User: The target is a DUF6922 domain-containing protein from Marivirga.

Target sequence: MKSLLSKLSKHLFWDVEVEKINPDTHASFIIERVLKKGTLQDFNVLNQIFSSEQTISIVKNLKHLDPKTANFAHIYFDIPKNEMKCYTKNQSQVKHWIY

Starting nanobody, numbered sequentially along the chain: QVQLVESGGGLVQAGGSLRLSCAASGYTSSIAATGWYRQAPGKERELVAGIRRGTNSPYYADSVKGRFTISRDNAKNTVYLQMNSLKPEDTAVYYCAATVGEFSDDDYWGQGTQVTVSS

Predicted starting complex, target first:
């Protein structure tokens, strides 16, 4: 598990002590970081660290994703938009697209 | 909340040096780490250097190792990026960003400062 974490891009975890990362307790942090800032190779590694079921469950519960990242997650994980909190909780998120 | 203000950008010739400053204000005790990102025209924003609270083991991107140095002055709530031996490919808008709390994806960003390196 920790050896697989070392295959992820080093820039993803620059702001934490990598030795303190526990895949069991920090799964949401790892998955969200790879979704937002990871490469496709990082996704291949992510799929080896976590089961598809675990990853999908976490992705469904992410409250805030930018539109590009949210659409990628919807397509890549084949999750209906009405089952993703970033789409259902964010009916007012039209505002943050004004950037 | 946390506010970040960058300064120190400008025009410099290749081989020259600049020192960027990232001054933090507000609830600065919550900052776990501060990093410098850069974005060149038409490219994605990339992490250049970062420093965590409580450690002197900074992160550097391979493209800047040995040329750039990140440091922190806790009394001034300021993080510096010393950029030496600048190259035209270092031309970009440089942003500082701070992460709040451990293992959190909440971060705050400054407005950016332009660095232009002419040949």
């Amino acid at each position: 598990m920790k050896s697989l974490l070392s295959k992820l891009s080093k820039h993803l975890f620059w702001d934490v002590e990598v030795e303190k990362i526990n895949p069991d307790t920090h799964a949401s942090f790892i998955i969200e970081r790879v979704l937002k800032k990871g490469t496709l190779q990082d996704f291949n590694v992510l799929n080896q660290i976590f089961s598809s079921e675990q990853t999908i469950s976490i992705v469904k519960n992410l409250k805030h994703l930018d539109p590009k990242t949210a659409n990628f997650a919807h397509i890549y994980f084949d999750i209906p938009k009405n089952e993703m909190k970033c789409y259902t909780k964010n009916q007012s998120q039209v505002k943050h697209w004004i950037y | 909340q946390v506010q970040l203000v960058e300064s120190g950008g400008g025009l410099v010739q290749a081989g020259g040096s600049l020192r960027l400053s990232c001054a933090a204000s507000g609830y600065t005790s919550s900052i776990a780490a501060t990093g410098w990102y850069r974005q060149a025209p038409g490219k994605e924003r990339e992490l250049v250097a970062g420093i965590r609270r409580g450690t002197n083991s900074p992160y550097y991107a391979d493209s800047v190792k040995g040329r750039f140095t990140i440091s922190r002055d806790n009394a001034k709530n300021t993080v510096y990026l010393q950029m030496n031996s600048l190259k035209p490919e270092d031309t970009a808008v440089y942003y500082c960003a701070a992460t709040v709390g451990e293992f959190s994806d909440d971060d705050y960003w400054g407005q950016g400062t332009q660095v232009t390196v002419s040949s």

Expert: All structures and binding outcomes here come from computational models of the complex, not from measurements.

User: What does the first step, G35V in the binder's CDR1, do?

Expert: Predicted binding is much weaker. Gly35 only grazes the target's Trp14, and with valine the complex cannot be modelled reliably. A branched side chain may take up room that the tryptophan needs. The starting design remains the reference.

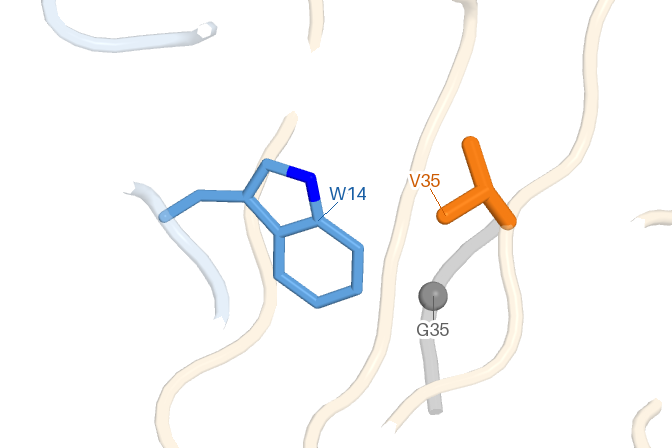
G35V beside target Trp14, with the old side chain in gray, the new in orange and target residues in blue. Each close-up shows one of several predicted models, with close polar atoms joined by dashes; the text goes by what most predictions agree on, which may be fewer bonds.

User: How about R52L in CDR2 together with F103R in CDR3?

Expert: The pair underperforms badly in silico and is dropped. In the reference, Arg52 lies along the target's loop residues Asp15, Val16 and Glu17, while Phe103 sits against its Val16, Lys20, Ile21, His26 and Phe29. The variant has no dependable placement. Removing a positive charge near acidic residues could hurt, as could adding one to a largely nonpolar patch, but the effects cannot be separated.

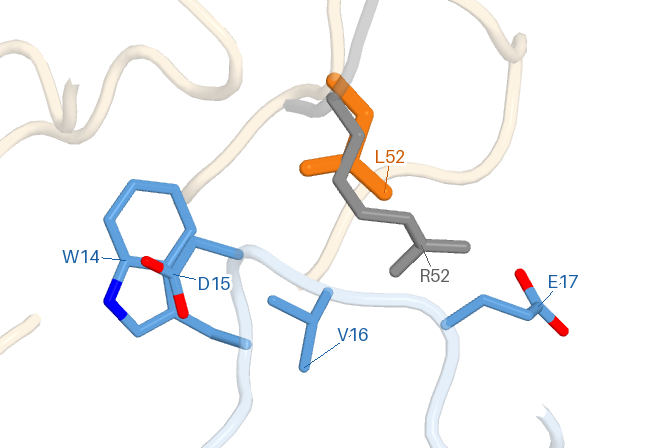
R52L, overlaid on the reference pose, with target Trp14, Asp15, Val16 and Glu17.

User: And D105T, in CDR3?

Expert: Predicted binding is about the same, so the reference stands. Asp105 forms salt bridges with the target's Arg33 and Lys36, but also sits against the like-charged Glu32. Threonine gives up those bridges, hydrogen bonds to Glu32 and touches Phe29. The gains and losses seem to cancel.

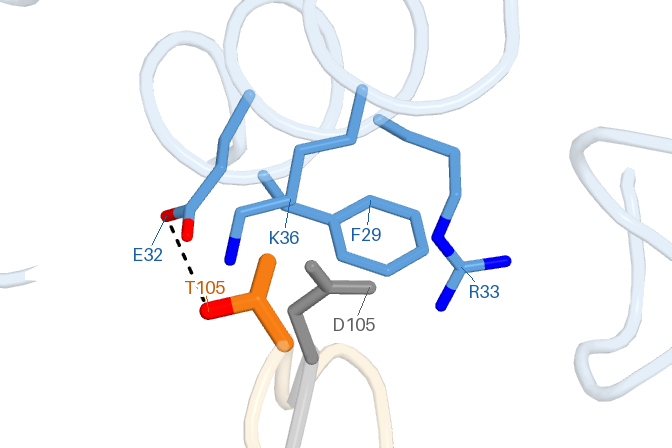
D105T among target Phe29, Glu32, Arg33 and Lys36.

User: What if E102R reverses a charge in the same loop?

Expert: It makes little difference in silico and is not kept. Glu102 has only marginal contact with the target's Lys20. Arginine gains a salt bridge to the target's Glu17 but brings a positive charge near Lys20, and the binder's Thr99 loses its hydrogen bond to target Asp15. These costs may offset the new bridge.

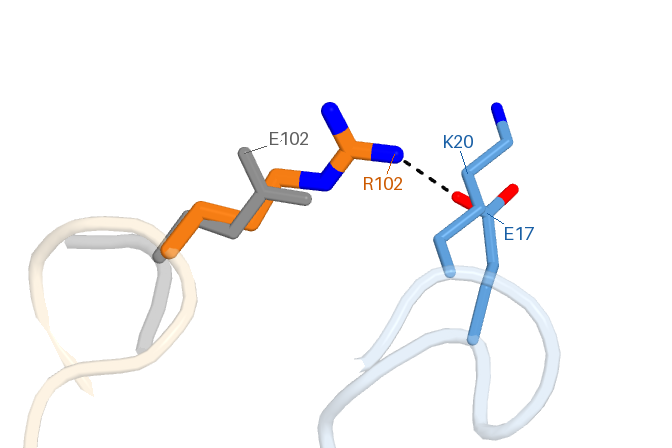
E102R with target Glu17 and Lys20.

User: Next, A33W in CDR1 with Y59Q in CDR2?

Expert: Together they are predicted to diminish binding sharply, and neither is retained. Ala33 fits against the target's Trp14 and Asp15, and Tyr59 against its His11 and Trp14. No trustworthy pose emerges for the variant. Extra bulk at 33, the loss of an aromatic ring at 59, or both could disturb the fit around Trp14.

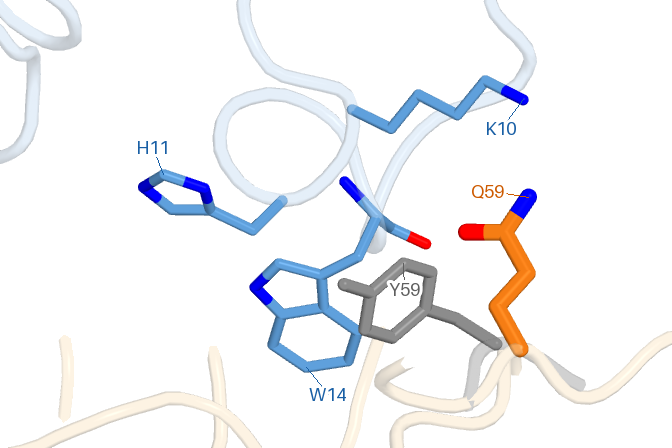
Y59Q, superposed on the reference pose, with target Lys10, His11 and Trp14.

User: What happens with T34I in CDR1?

Expert: The prediction is essentially unchanged, as is the reference. Threonine and isoleucine both just brush the target's Trp14, so the more hydrophobic side chain finds little to work with. Elsewhere, the binder's Asp107 loses its salt bridge to target Lys37 without an evident penalty.

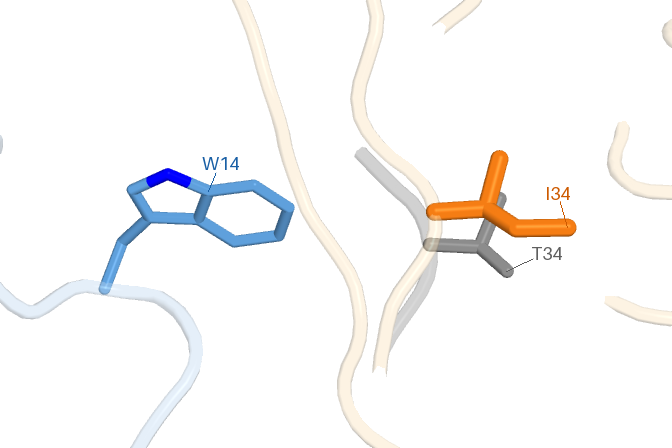
T34I near target Trp14.

User: And G50P in CDR2?

Expert: It underperforms the reference in silico and is set aside. Gly50 makes slight contact with the target's Trp14, and with proline the binding pose becomes uncertain. The ring adds bulk and restricts the backbone, either of which might spoil the fit.

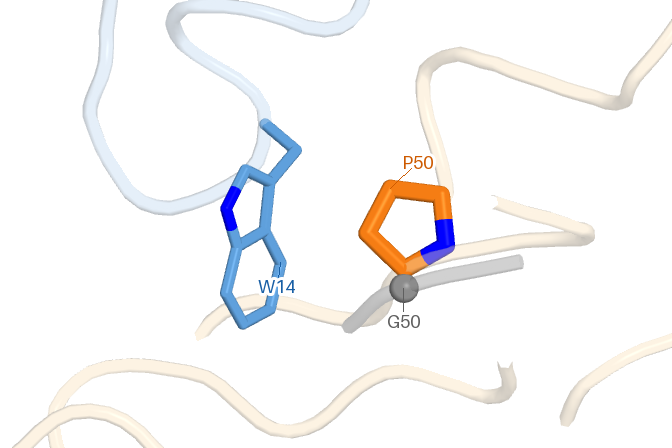
G50P next to target Trp14.

User: What about G50N at the same position?

Expert: Predicted binding is far weaker, so glycine stays. Again the model cannot settle on a complex. Since both a rigid side chain and a flexible polar one fare poorly, the likely need here is for open space beside the target's Trp14, or for glycine's backbone freedom.

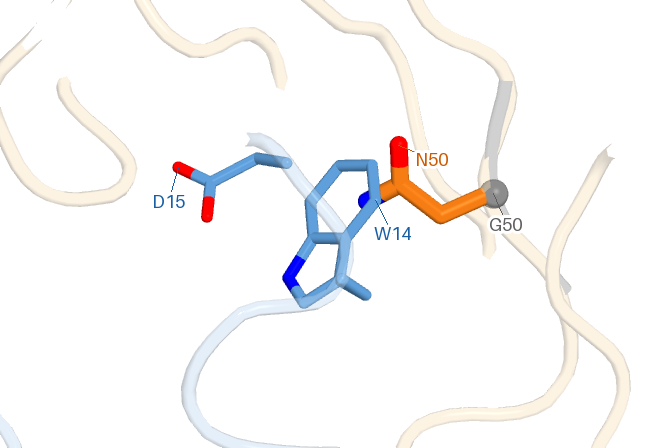
G50N, placed on the reference pose, with target Trp14 and Asp15.

User: Back in CDR3, what does D105N do?

Expert: It is predicted to boost binding and becomes the reference. Asparagine replaces aspartate's salt bridges with hydrogen bonds to the target's Glu32, Arg33 and the backbone of Phe29, while resting against Phe29 and Glu32. The binder's Asp107 also loses its bridge to target Lys37. Threonine removed the repulsion from Glu32 too, without a net gain, so the advantage probably comes from the amide's ability to donate and accept hydrogen bonds across this helical surface.

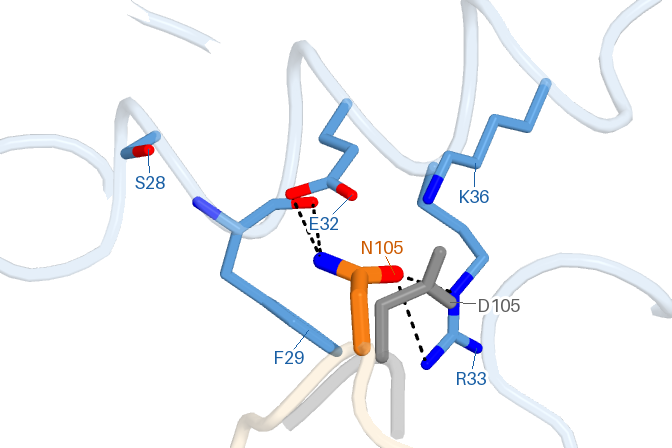
D105N with target Ser28, Phe29, Glu32, Arg33 and Lys36.

User: How does A33R fare on that background?

Expert: It underperforms by a wide margin in silico and is discarded. Alanine sits against the target's Trp14 and Asp15, whereas the arginine variant has no reliable pose. Although arginine could in principle pair with Asp15, there is probably too little room for it.

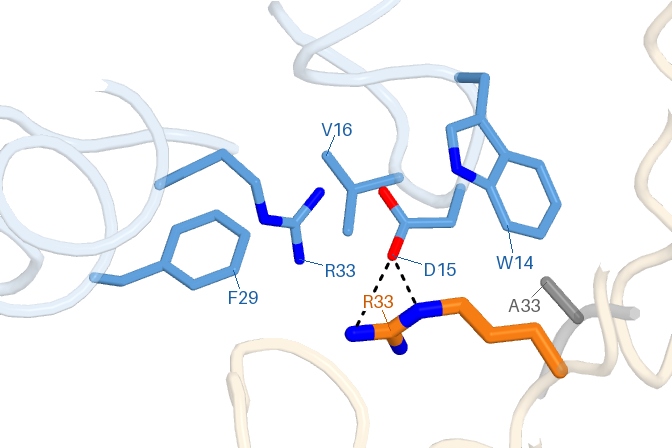
A33R with target Trp14, Asp15, Val16, Phe29 and Arg33.

User: And I51Y with R52K, both in CDR2?

Expert: Predicted binding is weaker, so neither carries forward. Position 51 hardly reaches the target's Trp14 with either side chain. Lys52 keeps arginine's contacts with target Asp15, Val16 and Glu17 and hydrogen bonds to the Val16 backbone, but no longer touches Trp14. That loss may matter, or tyrosine may strain the nanobody itself; the paired edits leave this open.

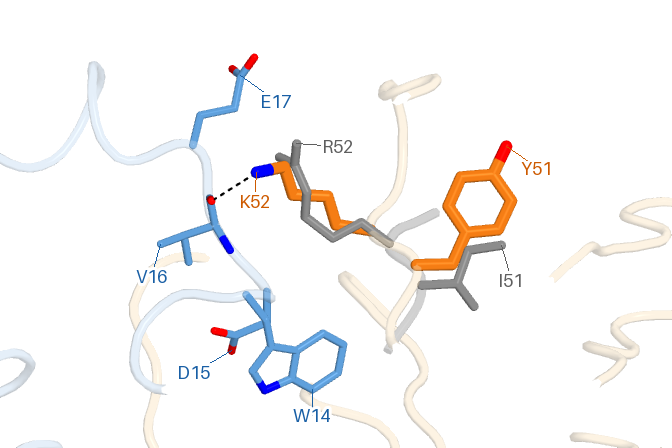
R52K and I51Y with target Trp14, Asp15, Val16 and Glu17.

User: What about G35L?

Expert: Leucine is predicted to diminish binding greatly, and Gly35 stays. As with valine, glycine's light contact with the target's Trp14 gives way to a complex that cannot be placed with confidence. Both results suggest that space here is worth more than added hydrophobic surface.

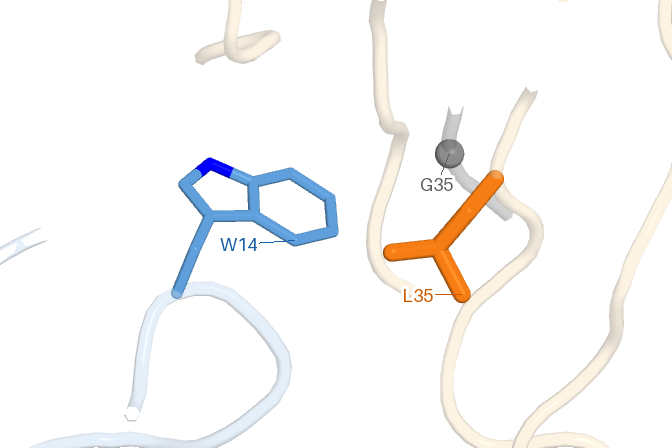
G35L beside target Trp14.

User: What does G50L do in combination with N105Y?

Expert: This variant falls far below the reference in silico and is not adopted. It has no credible pose to compare with Gly50's slight contact with target Trp14 or Asn105's hydrogen bonds to Phe29, Glu32 and Arg33. Earlier results at 50 suggest leucine alone could be responsible, so this says little about tyrosine at 105.

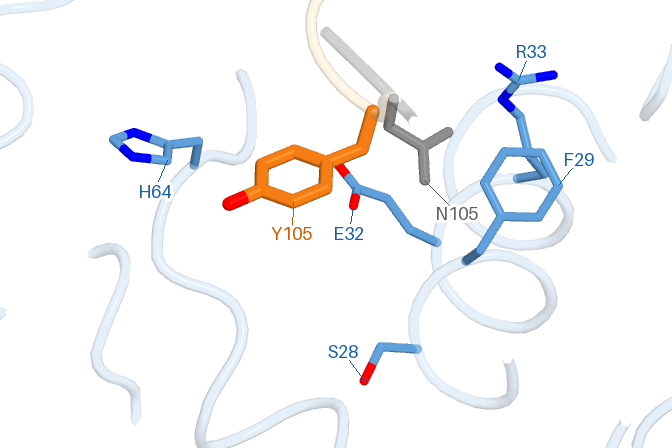
N105Y with target Ser28, Phe29, Glu32, Arg33 and His64.

User: And T99P in CDR3?

Expert: Predicted binding is stronger, making this the new reference. Thr99 touches the target's Asp15 and hydrogen bonds to it. Proline cannot make that bond, but its ring meets both Trp14 and Asp15. A compact nonpolar contact, perhaps helped by a stiffer CDR3, appears to outweigh the lost bond.

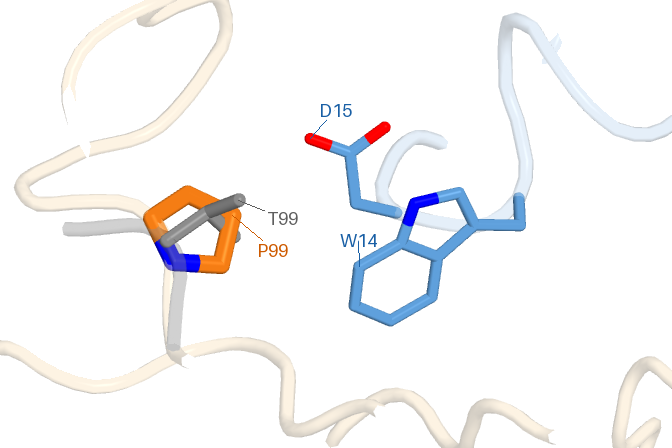
T99P with target Trp14 and Asp15.

User: What if that position then changes again, with P99F?

Expert: Phenylalanine underperforms in silico, so proline is kept. The larger ring contacts the target's Trp14 and Arg33 but leaves Asp15. The binder's Tyr37 switches its hydrogen bond from target Lys37 to Trp14, and Arg52 loses one to the Trp14 backbone. The added bulk seems to shift the surrounding fit.

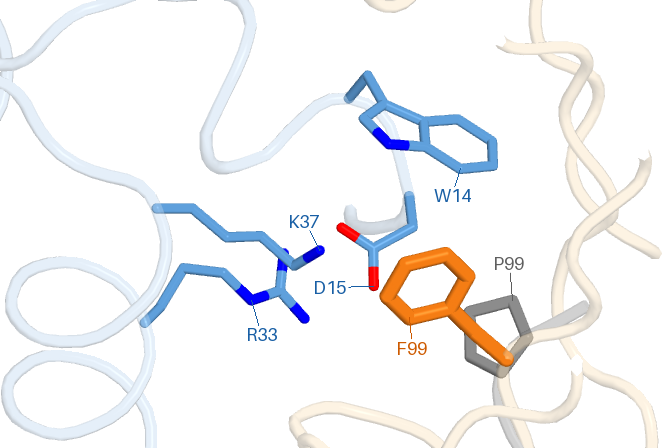
P99F with target Trp14, Asp15, Arg33 and Lys37.

User: How do F103Y and D107F do together in CDR3?

Expert: They outperform the reference in silico, and both are carried forward. Tyr103 keeps phenylalanine's contacts with the target's Val16, Ile21, His26 and Phe29, though not Lys20. Asp107 by now scarcely reaches target Lys37, whereas Phe107 lies against Trp14 and Arg33, both good partners for an aromatic ring. The binder's Tyr37 gains a hydrogen bond to Trp14, while Pro99 loses contact with that residue. The new contacts at 107 are a plausible explanation, but neither edit appears alone.

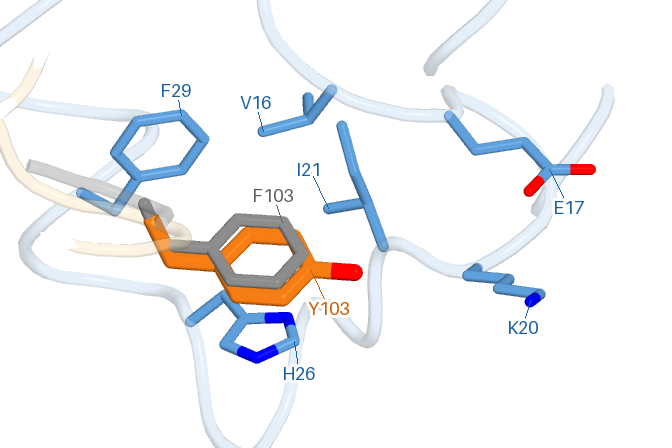
F103Y with target Val16, Glu17, Lys20, Ile21, His26 and Phe29.

User: Which design is best overall, and what does this target want from a binder?

Expert: The best combines T99P, F103Y, D105N and D107F. Its predicted binding is much stronger than the starting design's, and its interface is modelled with confidence.

Final sequence: QVQLVESGGGLVQAGGSLRLSCAASGYTSSIAATGWYRQAPGKERELVAGIRRGTNSPYYADSVKGRFTISRDNAKNTVYLQMNSLKPEDTAVYYCAAPVGEYSNDFYWGQGTQVTVSS

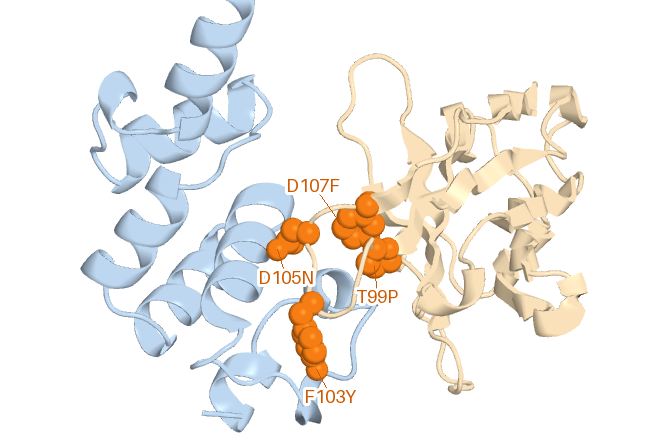
The whole final complex, with the target in pale blue, the binder in pale orange and side chains that differ from the start as orange spheres.

The predictions favor a close fit around the target's Trp14 loop. The binder's Ala33, Leu47, Tyr59 and Phe107 surround that tryptophan, Tyr37 hydrogen bonds to it and to target Lys37, and Arg52 bonds to the backbone of Trp14 and Val16. Compact Pro99 rests against target Asp15.

Alongside, the models favor an aromatic ring at binder position 103, against the target's Val16, Ile21, His26 and Phe29, and a neutral amide at 105, where target Glu32 and Arg33 present opposite charges. The backbone of the binder's Ser104 also bonds to Arg33, and framework Glu44 pairs with target Lys68.

The predictions argue against replacing Gly35 or Gly50, or putting large side chains at 33 or 99. Arg52 and Tyr59 are safest kept, though the evidence comes only from paired edits. Adding or preserving a salt bridge is no guarantee of stronger predicted binding: the models favor well-placed rings, hydrogen bonds and room for the target's tryptophan.